The target was a DUF2470 domain-containing protein from Longimonas sp.

Target sequence: MSFTSAAPRIINHMNEDHADALRLYVRAFSDAVPNGPVRMTGINADTMTLHLASSDTTVRIPFDPPLESADDAHMRLVQMVQEARATLDEQSTSPS

Starting nanobody, numbered sequentially along the chain: QVQLVESGGGLVQPGRSLRLSCAASGYTISGASMAWYRQAPGKQRELVASIDSEDWTAYADSVKGRFTISRDNGKNTVYLQMNSLKPEDTAVYYCNVVYEDYWGQGTQVTVSS

Structure prediction before any mutation:
């Protein structure tokens, strides 16, 4: 399955099942504060795009290195949960 | 309360196989993303394999073609089948509920002649 054809499945999966992870990514990897629902609105090899409903703000979070495949997206999103948790544990505050 | 208990580790010779099990209690895995991590002495913990709620599996490059993650929802258990084991697979293997941050205590796998 190509990455482009897998993107809708990835987006739907994250929005339906893992909204709390999307909030973690925003807190850990951006300056924004997720005071409400966060939804993934896009994903490509270079970034994921998250929409914060409460502020009507779009956040782009880069993949470093860029994604190579749909399977790589799966692994990277899982890895980034732990990276986000570690980042937040090291910080005393996040922007509100 | 949530508990993940790994089992099936041990000492094996290179080229052999092991199957790890992760039995969950207090948490239903049938709608969850589950993962296996491993940590060798003096190394950072690394993601080995992951399976999502619809059984989409993905693997670290170092284990592709040798390891298989699977799940039995009826037994509330996740497995890691490890074939063609190498000394570099020596580590403590941990089961993880990815998005809820639950971890098992780990099971030791040692691959040595």
């Amino acid at each position: 399955m190509s990455f482009t054809s897998a993107a809708p499945r990835i987006i739907n999966h994250m929005n339906e099942d893992h909204a709390d992870a999307l909030r973690l990514y925003v807190r850990a990897f951006s300056d924004a504060v997720p005071n409400g629902p966060v939804r993934m609105t896009g994903i490509n090899a270079d970034t994921m795009t998250l929409h914060l409903a409460s502020s009507d703000t779009t956040v782009r979070i880069p993949f470093d290195p860029p994604l190579e495949s749909a399977d790589d997206a799966h692994m990277r999103l899982v890895q980034m949960v732990q990276e986000a948790r570690a980042t937040l544990d090291e910080q005393s505050t996040s922007p509100s | 309360q949530v508990q993940l208990v790994e089992s099936g580790g041990g000492l094996v010779q290179p080229g052999r196989s092991l199957r790890l099990s992760c039995a969950a209690s207090g948490y239903t895995i049938s709608g969850a993303s589950m993962a296996w991590y491993r940590q060798a002495p003096g190394k950072q913990r690394e993601l080995v394999a992951s399976i999502d709620s619809e059984d989409w599996t993905a693997y670290a490059d170092s284990v592709k073609g040798r390891f298989t993650i699977s799940r039995d929802n009826g037994k509330n258990t996740v497995y890691l089948q490890m074939n063609s084991l190498k000394p570099e697979d020596t580590a403590v293997y941990y089961c993880n509920v990815v998005y809820e941050d639950y971890w098992g205590q780990g099971t030791q796998v040692t691959v040595s002649s």

Every structure and binding outcome here came from prediction, and none was measured.

## Mutant 1: S50E and T57E

Both changes fell in the nanobody's CDR2, where S50 hydrogen-bonded to and packed against the target's H74, and T57 grazed target D71 and H74. Placed in the parent, our best design so far, the pair seemed unfavorable to predicted binding.

E50 rested against target V78 instead of H74, and E57 only brushed D71. The binder's W56 traded target I10 for M1, and its W103 left target Q82. Exchanging a hydrogen bond for a charge beside a hydrophobic valine was plausibly costly.

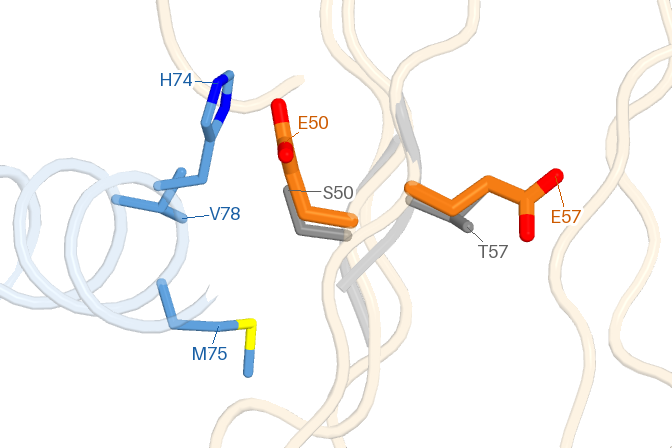
S50E and T57E near target H74, M75 and V78, with old side chains in gray, new ones in orange and target residues in blue. Here and below, any dashes link polar atoms that lie close in one sampled model; some don't hold up in repeat predictions, and the text doesn't count them.

## Mutant 2: S33T and V98L

In CDR1, S33 hydrogen-bonded to target H18, while V98 in CDR3 packed against target V78 and V81. We can annotate this pair as strongly affinity-reducing in the prediction.

No reliable binding geometry emerged. Both changes added bulk, so crowding was possible, but this mutant could not separate them.

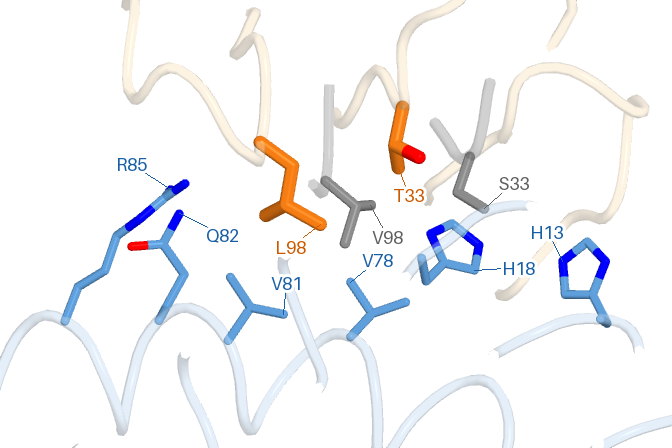
V98L and S33T with target H13, H18, V78, V81, Q82 and R85.

## Mutant 3: S50R and D101S

Here the serine facing target H74 became arginine. The other change removed CDR3's D101, which hydrogen-bonded to target Q82 and both packed and formed a salt bridge with target R85. Predicted binding strength was far lower than the parent's.

The complex could not be modelled with confidence. Arginine may have been too long for the serine's space, although the missing aspartate could also have mattered.

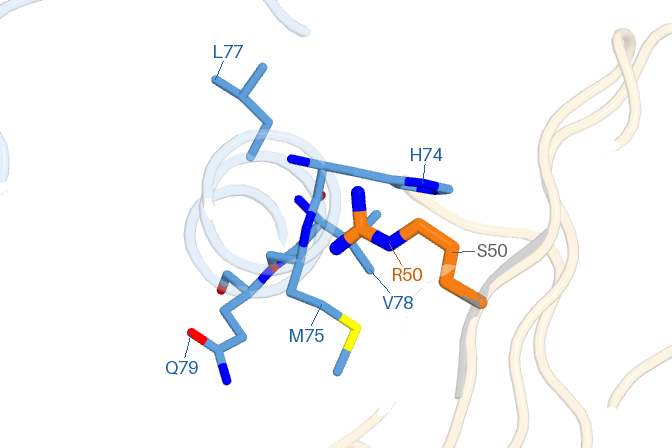
S50R laid onto the parent's pose, with target H74, M75, L77, V78 and Q79.

## Mutant 4: Y59Q and D101T

Y59, in CDR2, made only glancing contact with target M75, whereas D101 engaged target Q82 and R85. Together, these changes appeared highly unfavorable to modelled binding.

The nanobody found no convincing placement. Threonine could not supply a salt bridge, and the tyrosine may have supported the nanobody's own structure, but the cause remained unresolved.

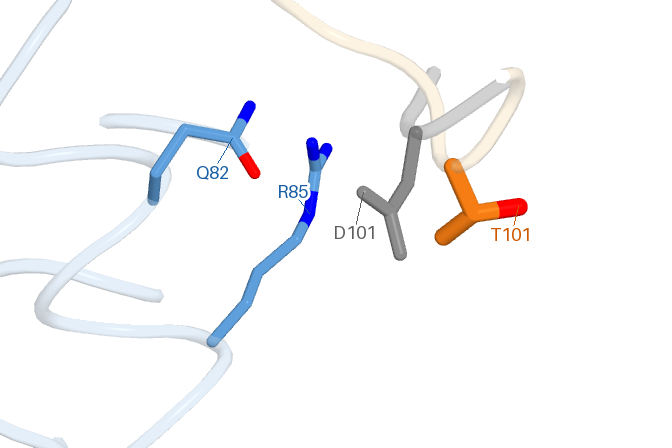
D101T with target Q82 and R85.

## Mutant 5: S33Y and S50Q

This mutant replaced two binder serines, the hydrogen-bond partners of target H18 and H74 respectively. The computed verdict was a large reduction in affinity.

There was no trustworthy complex to inspect. Small hydroxyl side chains let two surfaces approach closely, and larger ones may have held them apart.

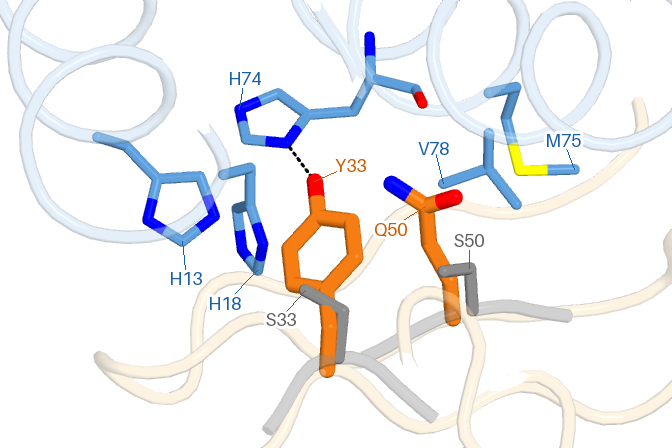
S50Q and S33Y with target H13, H18, H74, M75 and V78.

## Mutant 6: W56Q and Y59W

CDR2's W56 packed against target R9, I10, A70 and H74 and hydrogen-bonded to D71, while the binder's Y59 skimmed target M75. Binding was expected to be much weaker than for the parent.

The prediction did not settle on a dependable pose. Glutamine lacks tryptophan's broad aromatic face, which made position 56 a likely suspect, though Y59W may have contributed.

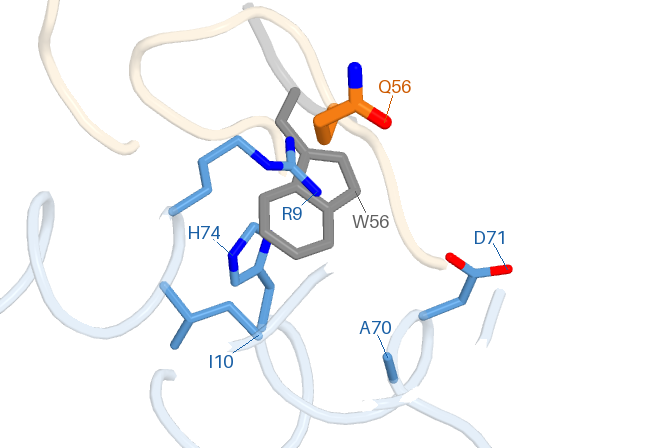
W56Q with target R9, I10, A70, D71 and H74.

## Mutant 7: S50K and S53G

These two CDR2 serines hydrogen-bonded to the target, S50 to H74 and S53 to D17. In the parent, the changes seemed very unfavorable to predicted binding.

Again, the docking was uncertain. Lysine brought length and charge to position 50, and glycine left no side chain to reach target D17; either could have hurt.

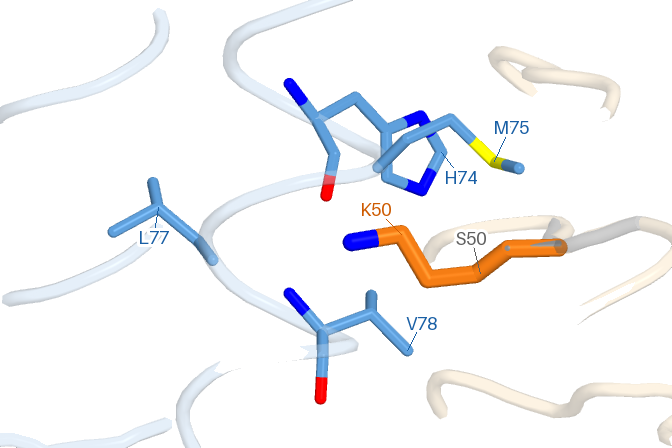
S50K laid onto the parent's pose, with target H74, M75, L77 and V78.

## Mutant 8: S50G and T57S

Now both side chains shrank: S50, which bonded to target H74, and T57, which lay lightly against target D71 and H74. The prediction marked the pair as sharply affinity-reducing.

No credible arrangement was found. Since glycine cannot crowd anything, size alone seemed insufficient to explain position 50. The serine hydroxyl itself may have mattered, though every replacement came with a second change.

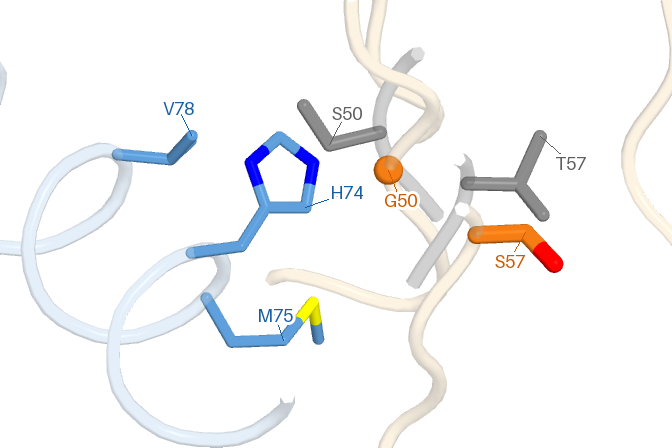
S50G and T57S with target H74, M75 and V78.

## Mutant 9: S53A and D101R

The binder's S53 bonded to target D17, and its D101 to target Q82 and R85. Modelled binding strength fell below the parent's.

A53 kept no consistent contact. R101 formed a salt bridge with target D89 but sat near the equally positive R85. Elsewhere in the binder, E100 gained a backbone hydrogen bond to R85, and S50 stopped packing on target H74. Repulsion and lost contacts probably outweighed the gains.

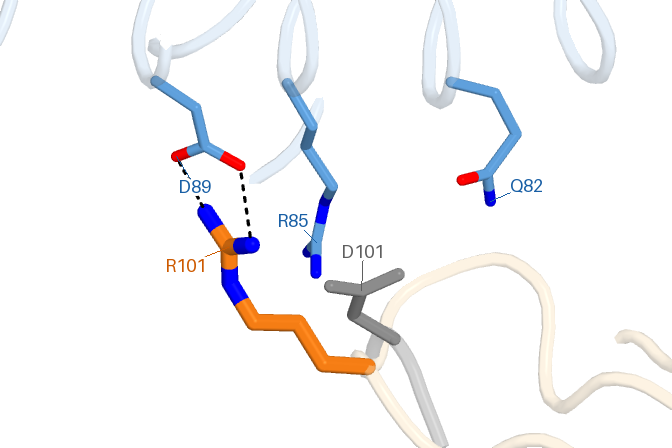
D101R with target Q82, R85 and D89.

## Mutant 10: S33T and M34V

In CDR1, S33 bonded to target H18, while neighboring M34 had no lasting contact with the target. This pair seemed favorable to predicted binding, and the mutant became the parent.

T33 only grazed target H18 and V78, V34 made no regular contact, and binder D61 came near the like-charged target E68. These contacts did not explain the gain. Threonine was evidently acceptable here, which pointed suspicion for mutant 2 toward V98L.

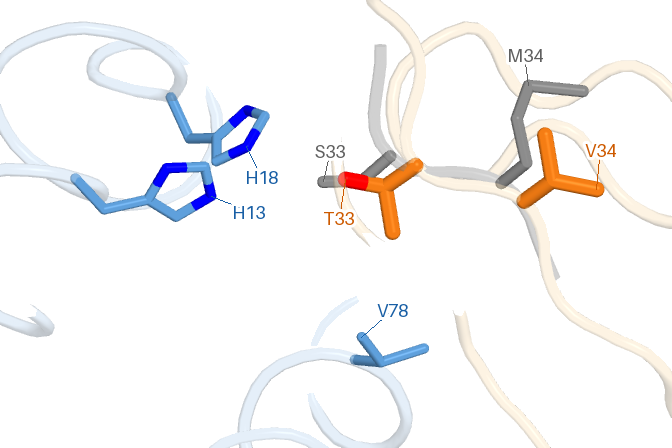
S33T and M34V with target H13, H18 and V78.

## Mutant 11: T57V and D101T

In the new parent, T57 still brushed target D71 and H74, and D101 still engaged target Q82 and R85. The computed effect was affinity-reducing.

V57 kept the same light contacts, but T101 lost the hydrogen bond and salt bridge and scarcely reached R85. Poorer engagement with that target helix was the likelier explanation.

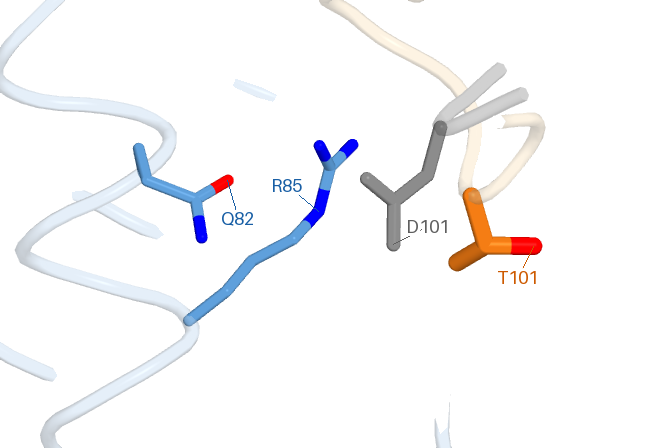
D101T with target Q82 and R85.

## Mutant 12: T57A and D101N

The same positions changed, T57 beside target D71 and H74, and D101 against target Q82 and R85. Predicted binding strength rose above the parent's, and both changes were carried forward.

A57 remained peripheral, while N101 packed against R85 without a salt bridge. So the negative charge was dispensable in this combination. Asparagine preserves aspartate's shape, perhaps suiting this spot better than serine, threonine or arginine, although A57 could have supplied the gain.

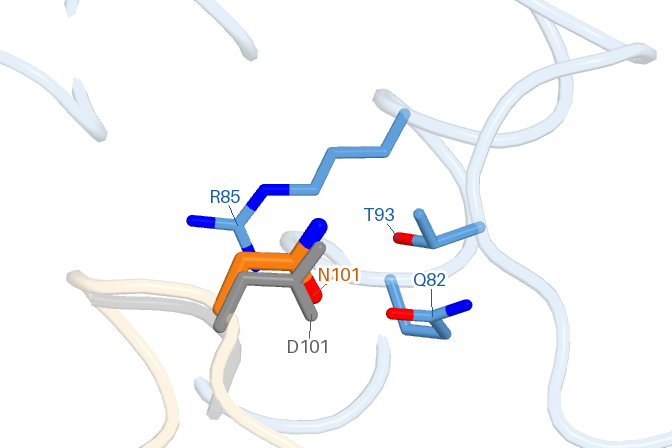
D101N with target Q82, R85 and T93.

## Mutant 13: E54D and Y99R

CDR2's E54 formed a salt bridge with target R9. CDR3's Y99 packed against target H18, A21 and V81 and made a backbone hydrogen bond with R85. The changes appeared favorable to modelled binding, giving us a new parent.

D54 hardly reached R9, and R99 retained only the backbone bond. The binder's T33 gained a hydrogen bond to target H18, while its V98 left target V78. The loops may have settled differently, but the contacts gave no clear reason for the improvement.

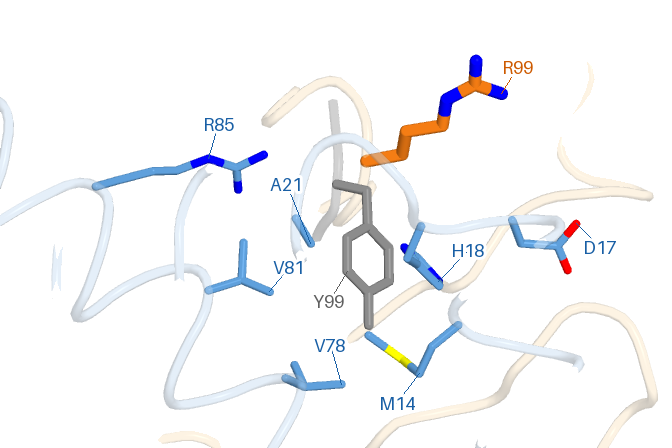
Y99R with target M14, D17, H18, A21, V78, V81 and R85.

## Mutant 14: D54Q and V98R

The binder's D54 lay at the edge of target R9, and V98 now packed against target H18 and V81, with a backbone hydrogen bond to R85. The predicted annotation was strongly affinity-reducing.

No well-defined complex resulted. As with leucine earlier, a larger residue at 98 may not have fitted, though D54Q could not be excluded.

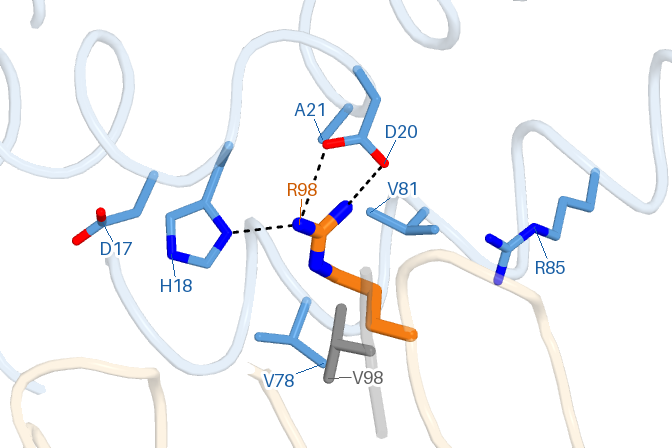
V98R with target D17, H18, D20, A21, V78, V81 and R85.

## Mutant 15: A58R and Y59H

In CDR2, A58 packed against target D71, H74 and M75, and Y59 just touched M75. Computed binding strength was far below the parent's.

R58 gained a salt bridge with D71 and kept the other packing, while H59 still grazed M75. The binder's D52 and W56 made new contacts with target H13. However, W56 lost target A70 and its bond to D71, S50 stopped packing on H74, and binder D61 approached the like-charged target D72. The long arginine probably displaced its neighbors.

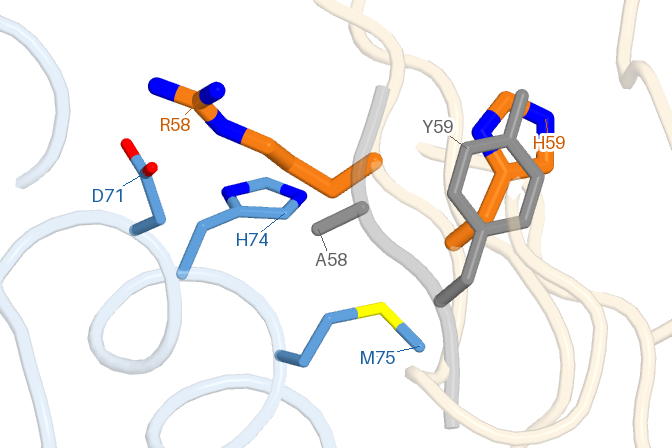
A58R and Y59H with target D71, H74 and M75.

## Mutant 16: W56Q and A57K

The binder's W56 spanned target R9, I10, A70, D71 and H74, while A57 brushed D71. Placed in the parent, the pair seemed unfavorable to predicted binding.

Q56 held on to R9 alone, and K57 merely skimmed D71 and H74. Together with mutant 6, this suggested that the tryptophan's broad coverage mattered.

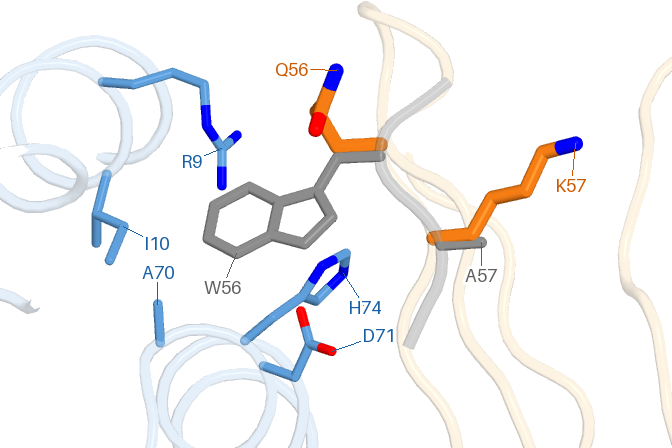
W56Q and A57K with target R9, I10, A70, D71 and H74.

## What the predictions favored

The best design was mutant 13, carrying S33T, M34V, E54D, T57A, Y99R and D101N. It had a confidently modelled interface and far better predicted binding than the start.

Final nanobody: QVQLVESGGGLVQPGRSLRLSCAASGYTISGATVAWYRQAPGKQRELVASIDSDDWAAYADSVKGRFTISRDNGKNTVYLQMNSLKPEDTAVYYCNVVRENYWGQGTQVTVSS

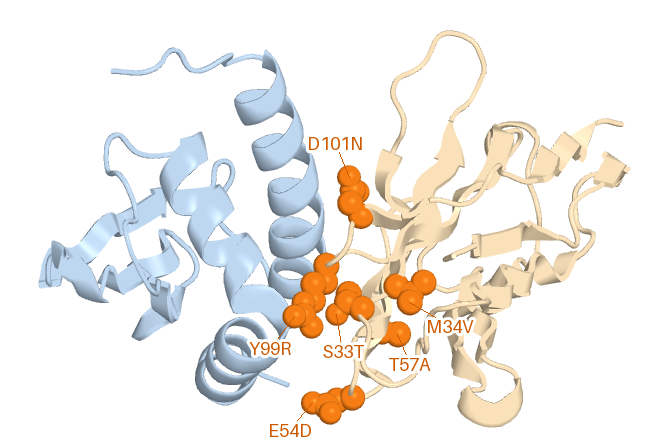
The whole final complex, with the target in pale blue, the binder in pale orange and side chains that differ from the start as orange spheres.

Against this helical surface, the predictions favored small hydroxyl residues at binder positions 33, 50 and 53, bonding to target H18, H74 and D17. They favored tryptophan at 56, spanning target R9, I10, A70, D71 and H74, and compact hydrophobic residues at 58, against target H74 and M75, and at 98, against target H18 and V81.

Target R85 took backbone hydrogen bonds from binder positions 98 and 99, and neutral N101 ultimately bonded to both target Q82 and R85. The binder's L47 covered target M75, V78 and Q79, its Y37 met Q82, and its D52 met H13, though these three were never varied.

Because changes came in pairs, individual preferences remained inferences. Still, the predictions argued against replacing S50 or W56, enlarging 58 or 98, and putting threonine or a positive charge at 101. On this target, they favored a close fit over added salt bridges.